An arginine on a helix of the ThuA-like domain-containing protein stood out at the site where a designed antibody Fv was modelled: its backbone was hydrogen-bonded to the heavy chain, while its side chain lay near the light chain. All structures and changes in binding described here came from computation on predicted interfaces, and none was measured.

Target sequence: MHSATDTFYEWPDYGQMIGAYFDGHPWHQDVRIRVEDKNHPATNRLPDSLTISDEIYQFRDWSRDRVHVLLSLDPASVDLTKDGVHRTDKDFANAWTRTYGSGRIFYTALGHDAAVWRDTRFQQHLLGGIKWAMGVQ

Starting Fv: VH: EVQLVESGGGLVKPGGSLKLSCAASGFTVNDYNMSWVRQTPEKRLEWVAMIFGNEGLTYYPDSVKGRFTISRDNAKNTLYLQMSSLRSEDTAMYYCARGKKLNTLAYWGQGTLVTVSA VL: DIQMTQSPASQSASLGESVTITCLASQTDSVFLAWYQQKPGKSPQLLIYAVDNLADGVPSRFSGSGSGTKFSFKISSLQAEDFVSYYCQQKYRMTITFGGGTKLEIK

Predicted complex (target, then binder):
Amino acid sequence: MHSATDTFYEWPDYGQMIGAYFDGHPWHQDVRIRVEDKNHPATNRLPDSLTISDEIYQFRDWSRDRVHVLLSLDPASVDLTKDGVHRTDKDFANAWTRTYGSGRIFYTALGHDAAVWRDTRFQQHLLGGIKWAMGVQ
Amino acid sequence: EVQLVESGGGLVKPGGSLKLSCAASGFTVNDYNMSWVRQTPEKRLEWVAMIFGNEGLTYYPDSVKGRFTISRDNAKNTLYLQMSSLRSEDTAMYYCARGKKLNTLAYWGQGTLVTVSA
Amino acid sequence: DIQMTQSPASQSASLGESVTITCLASQTDSVFLAWYQQKPGKSPQLLIYAVDNLADGVPSRFSGSGSGTKFSFKISSLQAEDFVSYYCQQKYRMTITFGGGTKLEIK
């Protein structure tokens, strides 16, 4: 869950598990999110892109080539010159999956604003990701 | 140092099958997302397969879906491309590749030639 | 689905000149466009990623720009080793698509 994963970001073992370390949230605004894989249970009910208002996270020690990215920020929808933006590759993932040991990891950085939790798109995203991680789908 | 070495290319008749190998060193194949890209005689570059390293999920363009299968063998640190129902338009130099930067293929092998001819 | 129209297909130029190569995308996912160089008999090599970021070790005479569906690649002050082929590339969702290529020839 996003909120539970936030409390563990400062622990090295947790960062190894999800494949990333928290590096700030430069944007808290309407942003455009791209759905990169429409065939995954966490995203198969989402449109190709969506606008959402949330705290948008940035990560360090994260690499796209080591995870399966599901959602990513459209960088044209934000100001990349804003204070606190550290990544220079314009690659800001919002959700991904990976394996760690024998387990499935579903991570989503969305869900900081209370209104997002009432959004049916987010609810479908979260439920699909949890079911996938549990091996149900 | 990252190195990728393809093998298994050759001459095959239409409708035939061929399995390409890509021996990797300097990294563990199963930890990284990897692709096969081909270059036609007309010098066009075409992506033909991707595998997500830590999940094993695979993706293909419509032109090869159902005919090509990407796979790997962790014990041999090798990526494979199984090709079947080959057509003349599948004639190309086949490269394996690994990403490094956003949406890019930073590491490429030397390629292996596949010729599909009657 | 996704088409990348790269132009020109070939270009002649002299040492020290500048050239610009263009790619048009039929659809856009983002600003994530890459440029590759390919020397004869070799595999492609990444030059530019994310529209305008130079890959490690790439000389500053290479540059990229663009937004929306139109992207440009420029070589300033052409060197002898630059007269080879160039390709643009994007990824839209799970699909990787390359431009048709541009062969750069010395006059």
């Amino acid at each position: 869950m996003h909120s539970a994963t936030d409390t563990f970001y400062e622990w090295p073992d947790y960062g190894q598990m999800i494949g990333a370390y928290f590096d700030g949230h430069p944007w808290h605004q309407d942003v455009r999110i791209r759905v990169e894989d429409k065939n995954h249970p966490a995203t198969n009910r989402l449109p190709d892109s969506l606008t959402i208002s949330d705290e948008i996270y940035q990560f360090r020690d994260w690499s796209r080539d080591r995870v399966h990215v599901l959602l990513s920020l459209d960088p044209a929808s934000v100001d990349l010159t804003k204070d606190g933006v550290h990544r220079t590759d314009k690659d800001f993932a919002n959700a991904w999956t990976r394996t760690y040991g024998s387990g499935r990891i579903f991570y989503t950085a969305l869900g900081h604003d209370a209104a997002v939790w009432r959004d049916t798109r987010f609810q479908q995203h979260l439920l699909g990701g949890i079911k996938w991680a549990m091996g149900v789908q | 140092e990252v190195q990728l070495v393809e093998s298994g290319g050759g001459l095959v008749k239409p409708g035939g099958s061929l399995k390409l190998s890509c021996a990797a060193s300097g990294f563990t194949v199963n930890d990284y997302n990897m692709s096969w890209v081909r270059q036609t005689p007309e010098k066009r570059l075409e992506w033909v397969a991707m595998i997500f390293g830590n999940e094993g999920l695979t993706y293909y363009p419509d032109s090869v879906k159902g005919r090509f299968t990407i796979s790997r063998d962790n014990a041999k640190n090798t990526l494979y491309l199984q090709m079947s129902s080959l057509r003349s338009e599948d004639t190309a130099m086949y490269y394996c590749a690994r990403g490094k930067k956003l949406n890019t293929l930073a590491y490429w092998g030397q390629g292996t030639l596949v010729t599909v001819s009657a | 689905d996704i088409q990348m129209t790269q132009s020109p297909a070939s270009q002649s130029a002299s040492l020290g000149e500048s050239v610009t190569i263009t790619c048009l995308a039929s659809q856009t996912d983002s600003v994530f466009l890459a440029w590759y160089q390919q020397k004869p008999g070799k595999s492609p090599q990444l030059l530019i990623y994310a529209v305008d970021n130079l890959a490690d070790g790439v000389p500053s005479r290479f540059s990229g720009s663009g937004s929306g569906t139109k992207f440009s690649f420029k070589i300033s002050s052409l060197q002898a080793e630059d007269f080879v082929s160039y390709y643009c590339q994007q990824k839209y969702r799970m699909t990787i698509t390359f431009g048709g290529g541009t062969k750069l020839e010395i006059k």

That arginine was target R64. Binder residues are labelled heavy or light and numbered sequentially along each chain, and unlabelled residues belong to the target. Each mutant was compared with the template, the best design up to that point.

## Light M94K

Light M94K yielded a binder predicted to grip the target far less firmly than the template. The methionine, in CDR-L3, had rested against target D37. A lysine might have paired with that aspartate, but the mutant could not be placed reliably, so its contacts offered no explanation. The methionine stayed.

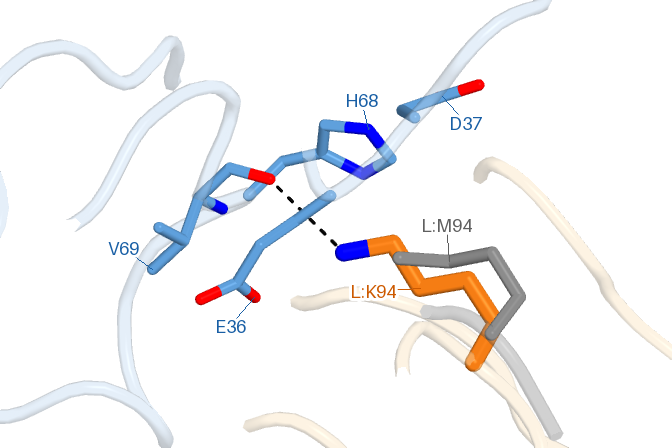
Light M94K near target E36, D37 and H68, with the old side chain gray, the new one orange and target residues blue. The close-ups each come from a single predicted structure, whose polar contacts are dashed; the text counts only contacts that most of the models share.

## Heavy L102Y

The heavy L102Y variant was expected to bind much worse. This CDR-H3 leucine had lain against D91 in a target loop. No dependable arrangement emerged for the tyrosine, so it remained a guess that the larger, stiffer side chain did not fit.

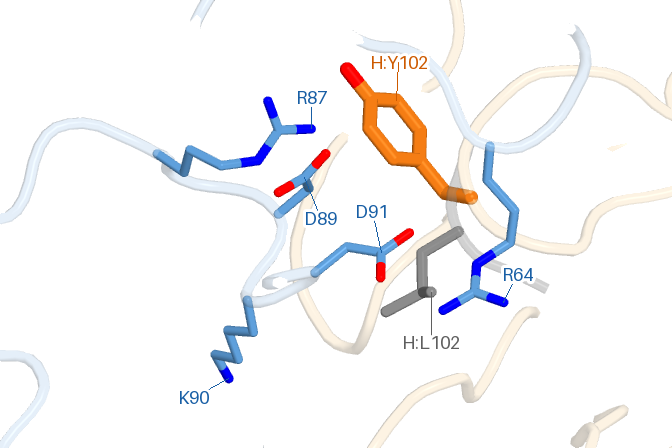
Heavy L102Y beside target R64, D89, K90 and D91.

## Heavy N103D

With heavy N103D, the prediction was for tighter binding. The CDR-H3 asparagine had only grazed target R64, whereas the similarly shaped aspartate settled against it and formed a salt bridge. That pairing apparently outweighed both the nearby negative charge of E36 and the loss of two hydrogen bonds, from heavy Y32 to R66 and from heavy N33 to the R64 backbone. This mutant became the template.

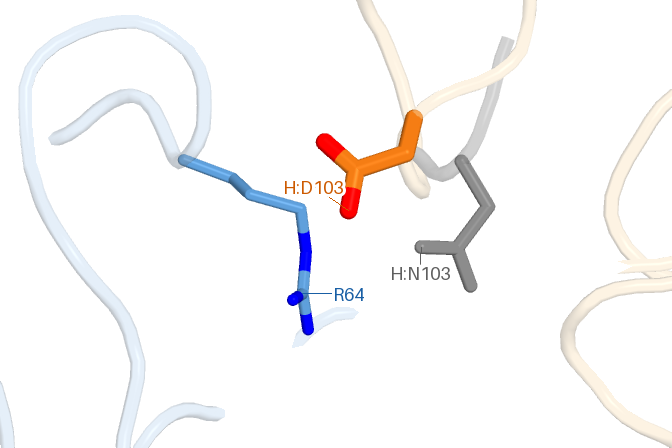
Heavy N103D and target R64.

## Heavy Y32M

Heavy Y32M produced tighter computed binding than the template. In CDR-H1, the tyrosine had leaned on target D65 and R66, while the methionine lay against D65 alone. Its neighbour, heavy N33, regained the hydrogen bond to the R64 backbone, suggesting that a flexible side chain let the loop sit better. The swap was carried forward.

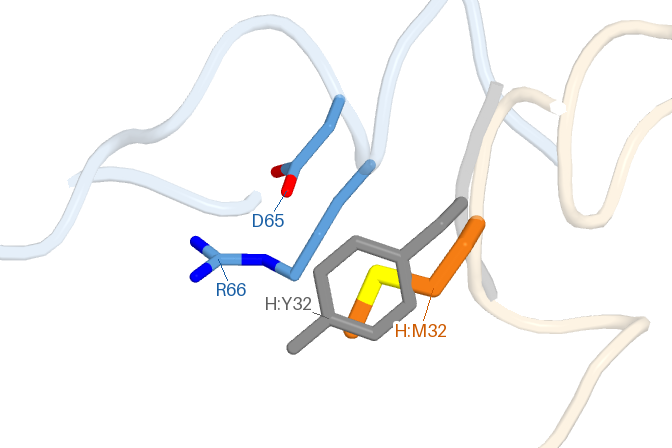
Heavy Y32M alongside target D65 and R66.

## Heavy N33D

Heavy N33D gave a far weaker modelled grip. The CDR-H1 asparagine had touched target D65, shared a main-chain hydrogen bond with it and bonded to the R64 backbone. The mutant had no trustworthy placement. Aspartate lacks the amide's hydrogen-bond donor and would bring a negative charge close to D65, either of which could have contributed.

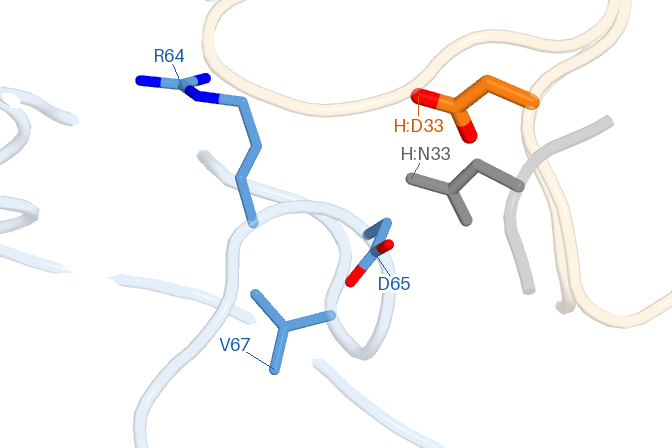
Heavy N33D with target R64, D65 and V67.

## Heavy N54Y

The heavy N54Y variant was predicted to bind worse. In CDR-H2, the asparagine had packed against the target strand at T99 and hydrogen-bonded to both its side chain and its backbone. Tyrosine kept only the packing, which suggested that a small polar group suited this strand better than a ring.

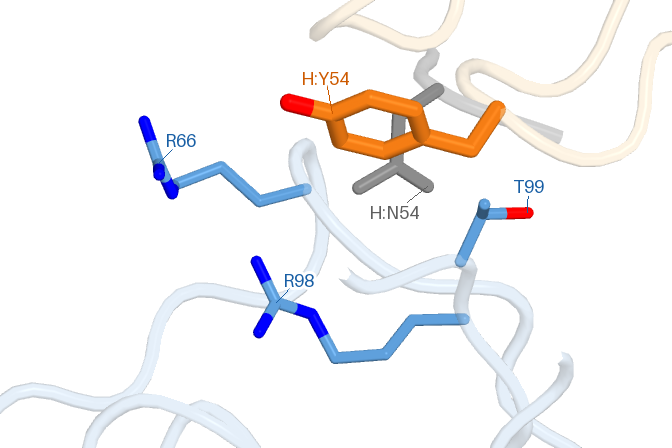
Heavy N54Y near target R66, R98 and T99.

## Heavy F52W

Heavy F52W came out much looser than the template in the prediction. The old and new CDR-H2 rings both rested on target H68, but heavy N54 lost its backbone hydrogen bond to T99 and light V31 lost contact with K90. The larger ring may have shifted the Fv, a cost that added contact between light R93 and D48 did not repay.

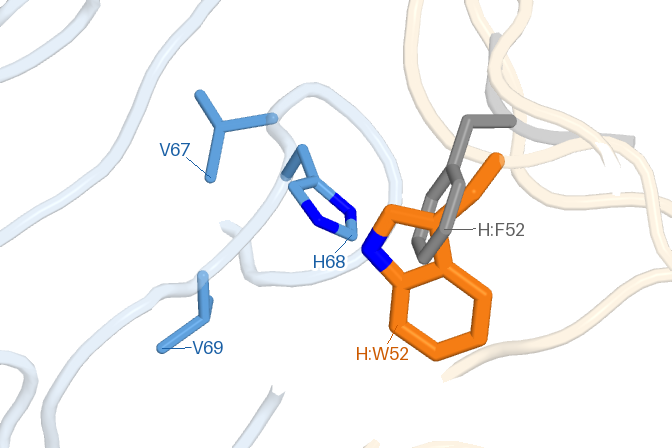
Heavy F52W beside target V67, H68 and V69.

## Heavy E55Y

Heavy E55Y loosened the computed binding. The CDR-H2 glutamate had lain against target H68, T97 and R98, hydrogen-bonding to the first two and to the backbone of the third. Tyrosine exchanged all this for contact with W132, seemingly a poor substitute for a polar network. The bond from the heavy N54 backbone to T99 and the salt bridge from light K91 to E36 also disappeared.

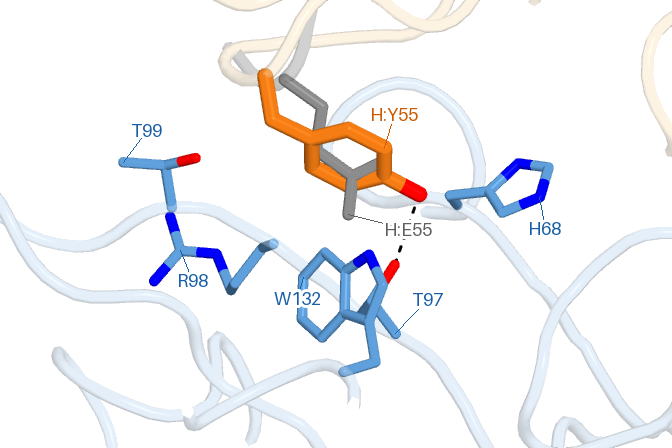
Heavy E55Y among target H68, T97, R98 and W132.

## Heavy F52Y

Heavy F52Y yielded a binder expected to hold the target less firmly. Tyrosine met H68 as phenylalanine had, and light R93 gained contacts with D48. However, heavy E55 no longer packed against H68, the heavy N54 backbone released T99, and light K91 lost its bridge to E36. Together with the tryptophan result, this implied little room for additions to the ring.

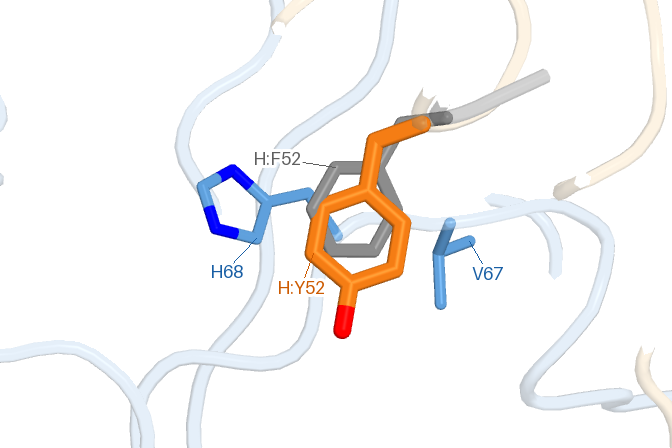
Heavy F52Y next to target V67 and H68.

## Light Y92W

The light Y92W variant bound better in the model. Both aromatic side chains merely brushed target D48 from CDR-L3, so direct contacts did not explain the gain. Light D29 recovered a salt bridge to R34 seen in the starting design, hinting at an indirect effect on CDR-L1. The tryptophan joined the template.

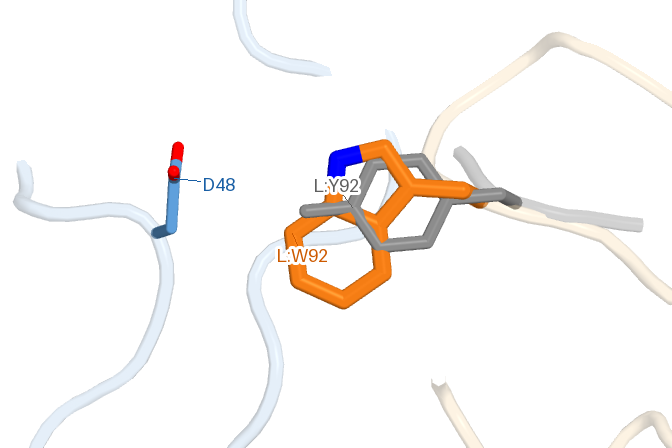
Light Y92W and target D48.

## Heavy G53Q

For heavy G53Q, much looser binding was predicted. The glycine had made no lasting contact with the target, and the glutamine mutant could not be positioned with confidence. Lying between heavy F52 and heavy N54, glycine may have provided the space or backbone freedom that CDR-H2 needed.

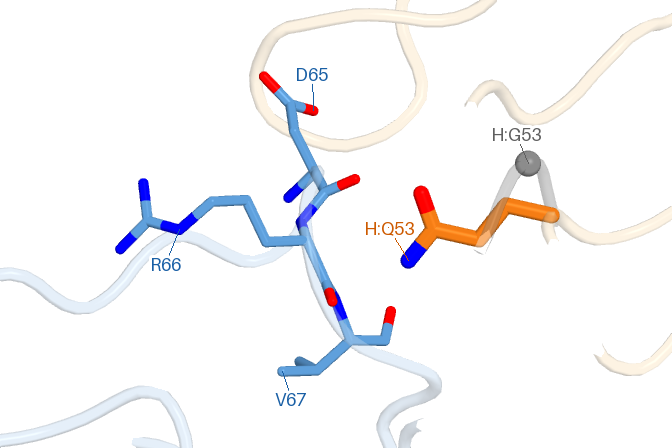
Heavy G53Q near target D65, R66 and V67.

## Heavy N33T

Heavy N33T produced weaker modelled binding than the template. Threonine preserved the contacts with target D65 and added a hydrogen bond to its backbone, but lost the asparagine's bonds to the backbones of R64 and V67. Packing also shifted around CDR-H2. Read alongside the aspartate mutant, this suggested that both the reach and the donor group of the amide mattered.

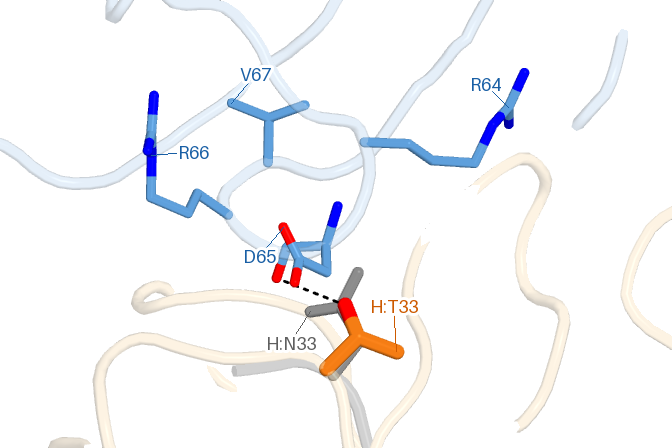
Heavy N33T with target R64, D65, R66 and V67.

## Heavy E55L

Heavy E55L left the binder with a far weaker predicted grip. Leucine still touched target H68, T97 and R98 and reached W132, but made none of the glutamate's hydrogen bonds. Farther off, heavy M32 lost contact with R66, and heavy N33 lost its bonds to the D65 and V67 backbones. Filling the space was apparently not enough.

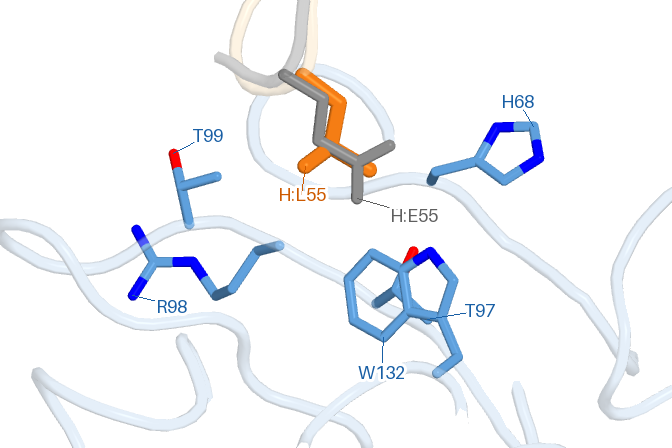
Heavy E55L among target H68, T97, R98 and W132.

## Light Y49H

The light Y49H variant was computed to bind much worse. This framework tyrosine had pressed against target D89, which the smaller histidine scarcely reached. Heavy K101 picked up contact with D89, but seemingly could not replace the larger ring.

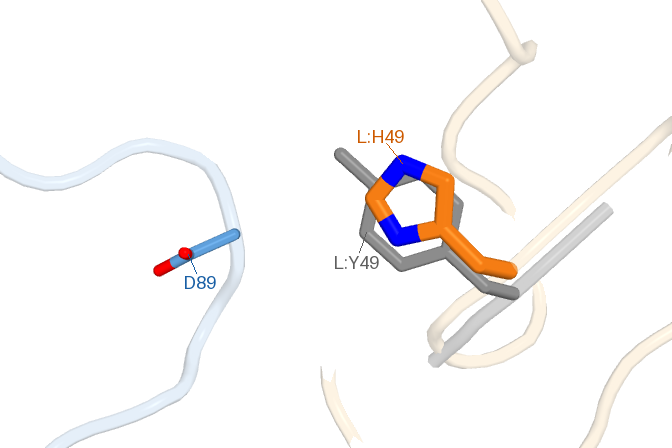
Light Y49H and target D89.

## Heavy E55Y revisited

Repeated on the template that now carried light W92, heavy E55Y was again predicted to bind more loosely. This time the tyrosine lay against target W132 and R104 and hydrogen-bonded to the latter. It still forfeited the glutamate's bonds to H68, T97 and R98, the loss common to every swap at this position.

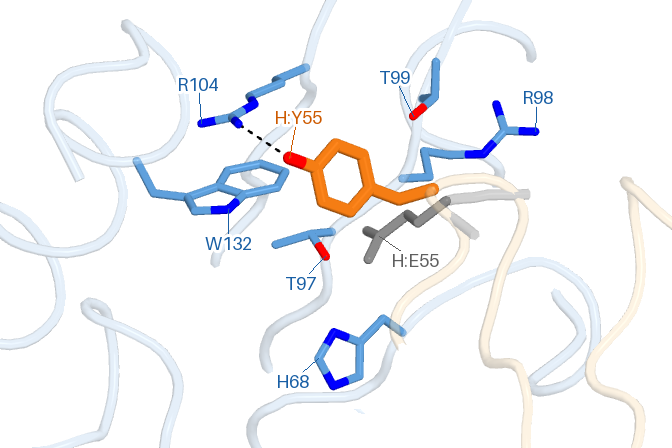
Heavy E55Y with target H68, T97, R98, R104 and W132.

## The resulting Fv

The best design combined heavy Y32M + heavy N103D + light Y92W. It was predicted to bind far better than the starting Fv, with moderate confidence in the modelled interface.

Final Fv: VH: EVQLVESGGGLVKPGGSLKLSCAASGFTVNDMNMSWVRQTPEKRLEWVAMIFGNEGLTYYPDSVKGRFTISRDNAKNTLYLQMSSLRSEDTAMYYCARGKKLDTLAYWGQGTLVTVSA VL: DIQMTQSPASQSASLGESVTITCLASQTDSVFLAWYQQKPGKSPQLLIYAVDNLADGVPSRFSGSGSGTKFSFKISSLQAEDFVSYYCQQKWRMTITFGGGTKLEIK

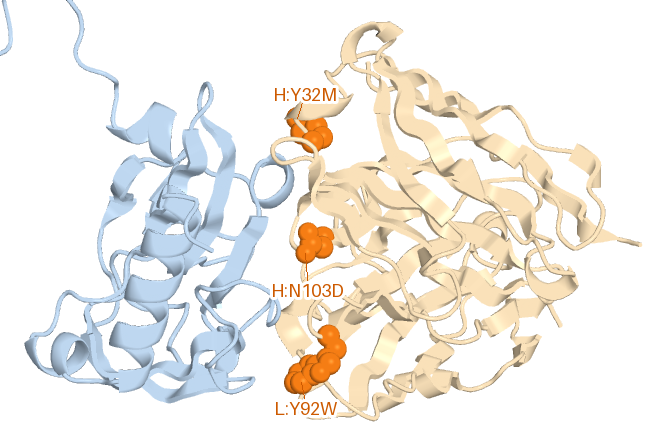
The whole final complex, with the target pale blue, the binder pale orange and the side chains that differ from the start as orange spheres.

The predictions favored a binder that matched this polar surface with well-placed charges and hydrogen bonds. They preferred an aspartate at heavy 103 facing target R64, an asparagine at heavy 33 for the backbone of R64 and V67, another at heavy 54 for T99, and a glutamate at heavy 55 for H68, T97 and R98. Further salt bridges, never tested by a swap, joined heavy R98 to D65, light D29 to R34, light D52 to K90, light K91 to E36 and light R93 to D48.

For packing, the models favored phenylalanine at heavy 52 against H68, tyrosine at light 49 against D89, leucine at heavy 102 against D91, and methionines at light 94 against D37 and at heavy 32, which finished against R66. Tryptophan at light 92 and glycine at heavy 53 were preferred despite little direct contact. The predictions argued against enlarging heavy 52, 53 or 102, shrinking the ring at light 49, charging heavy 33 or light 94, and trading the hydrogen bonds of CDR-H2 for aromatic or aliphatic bulk.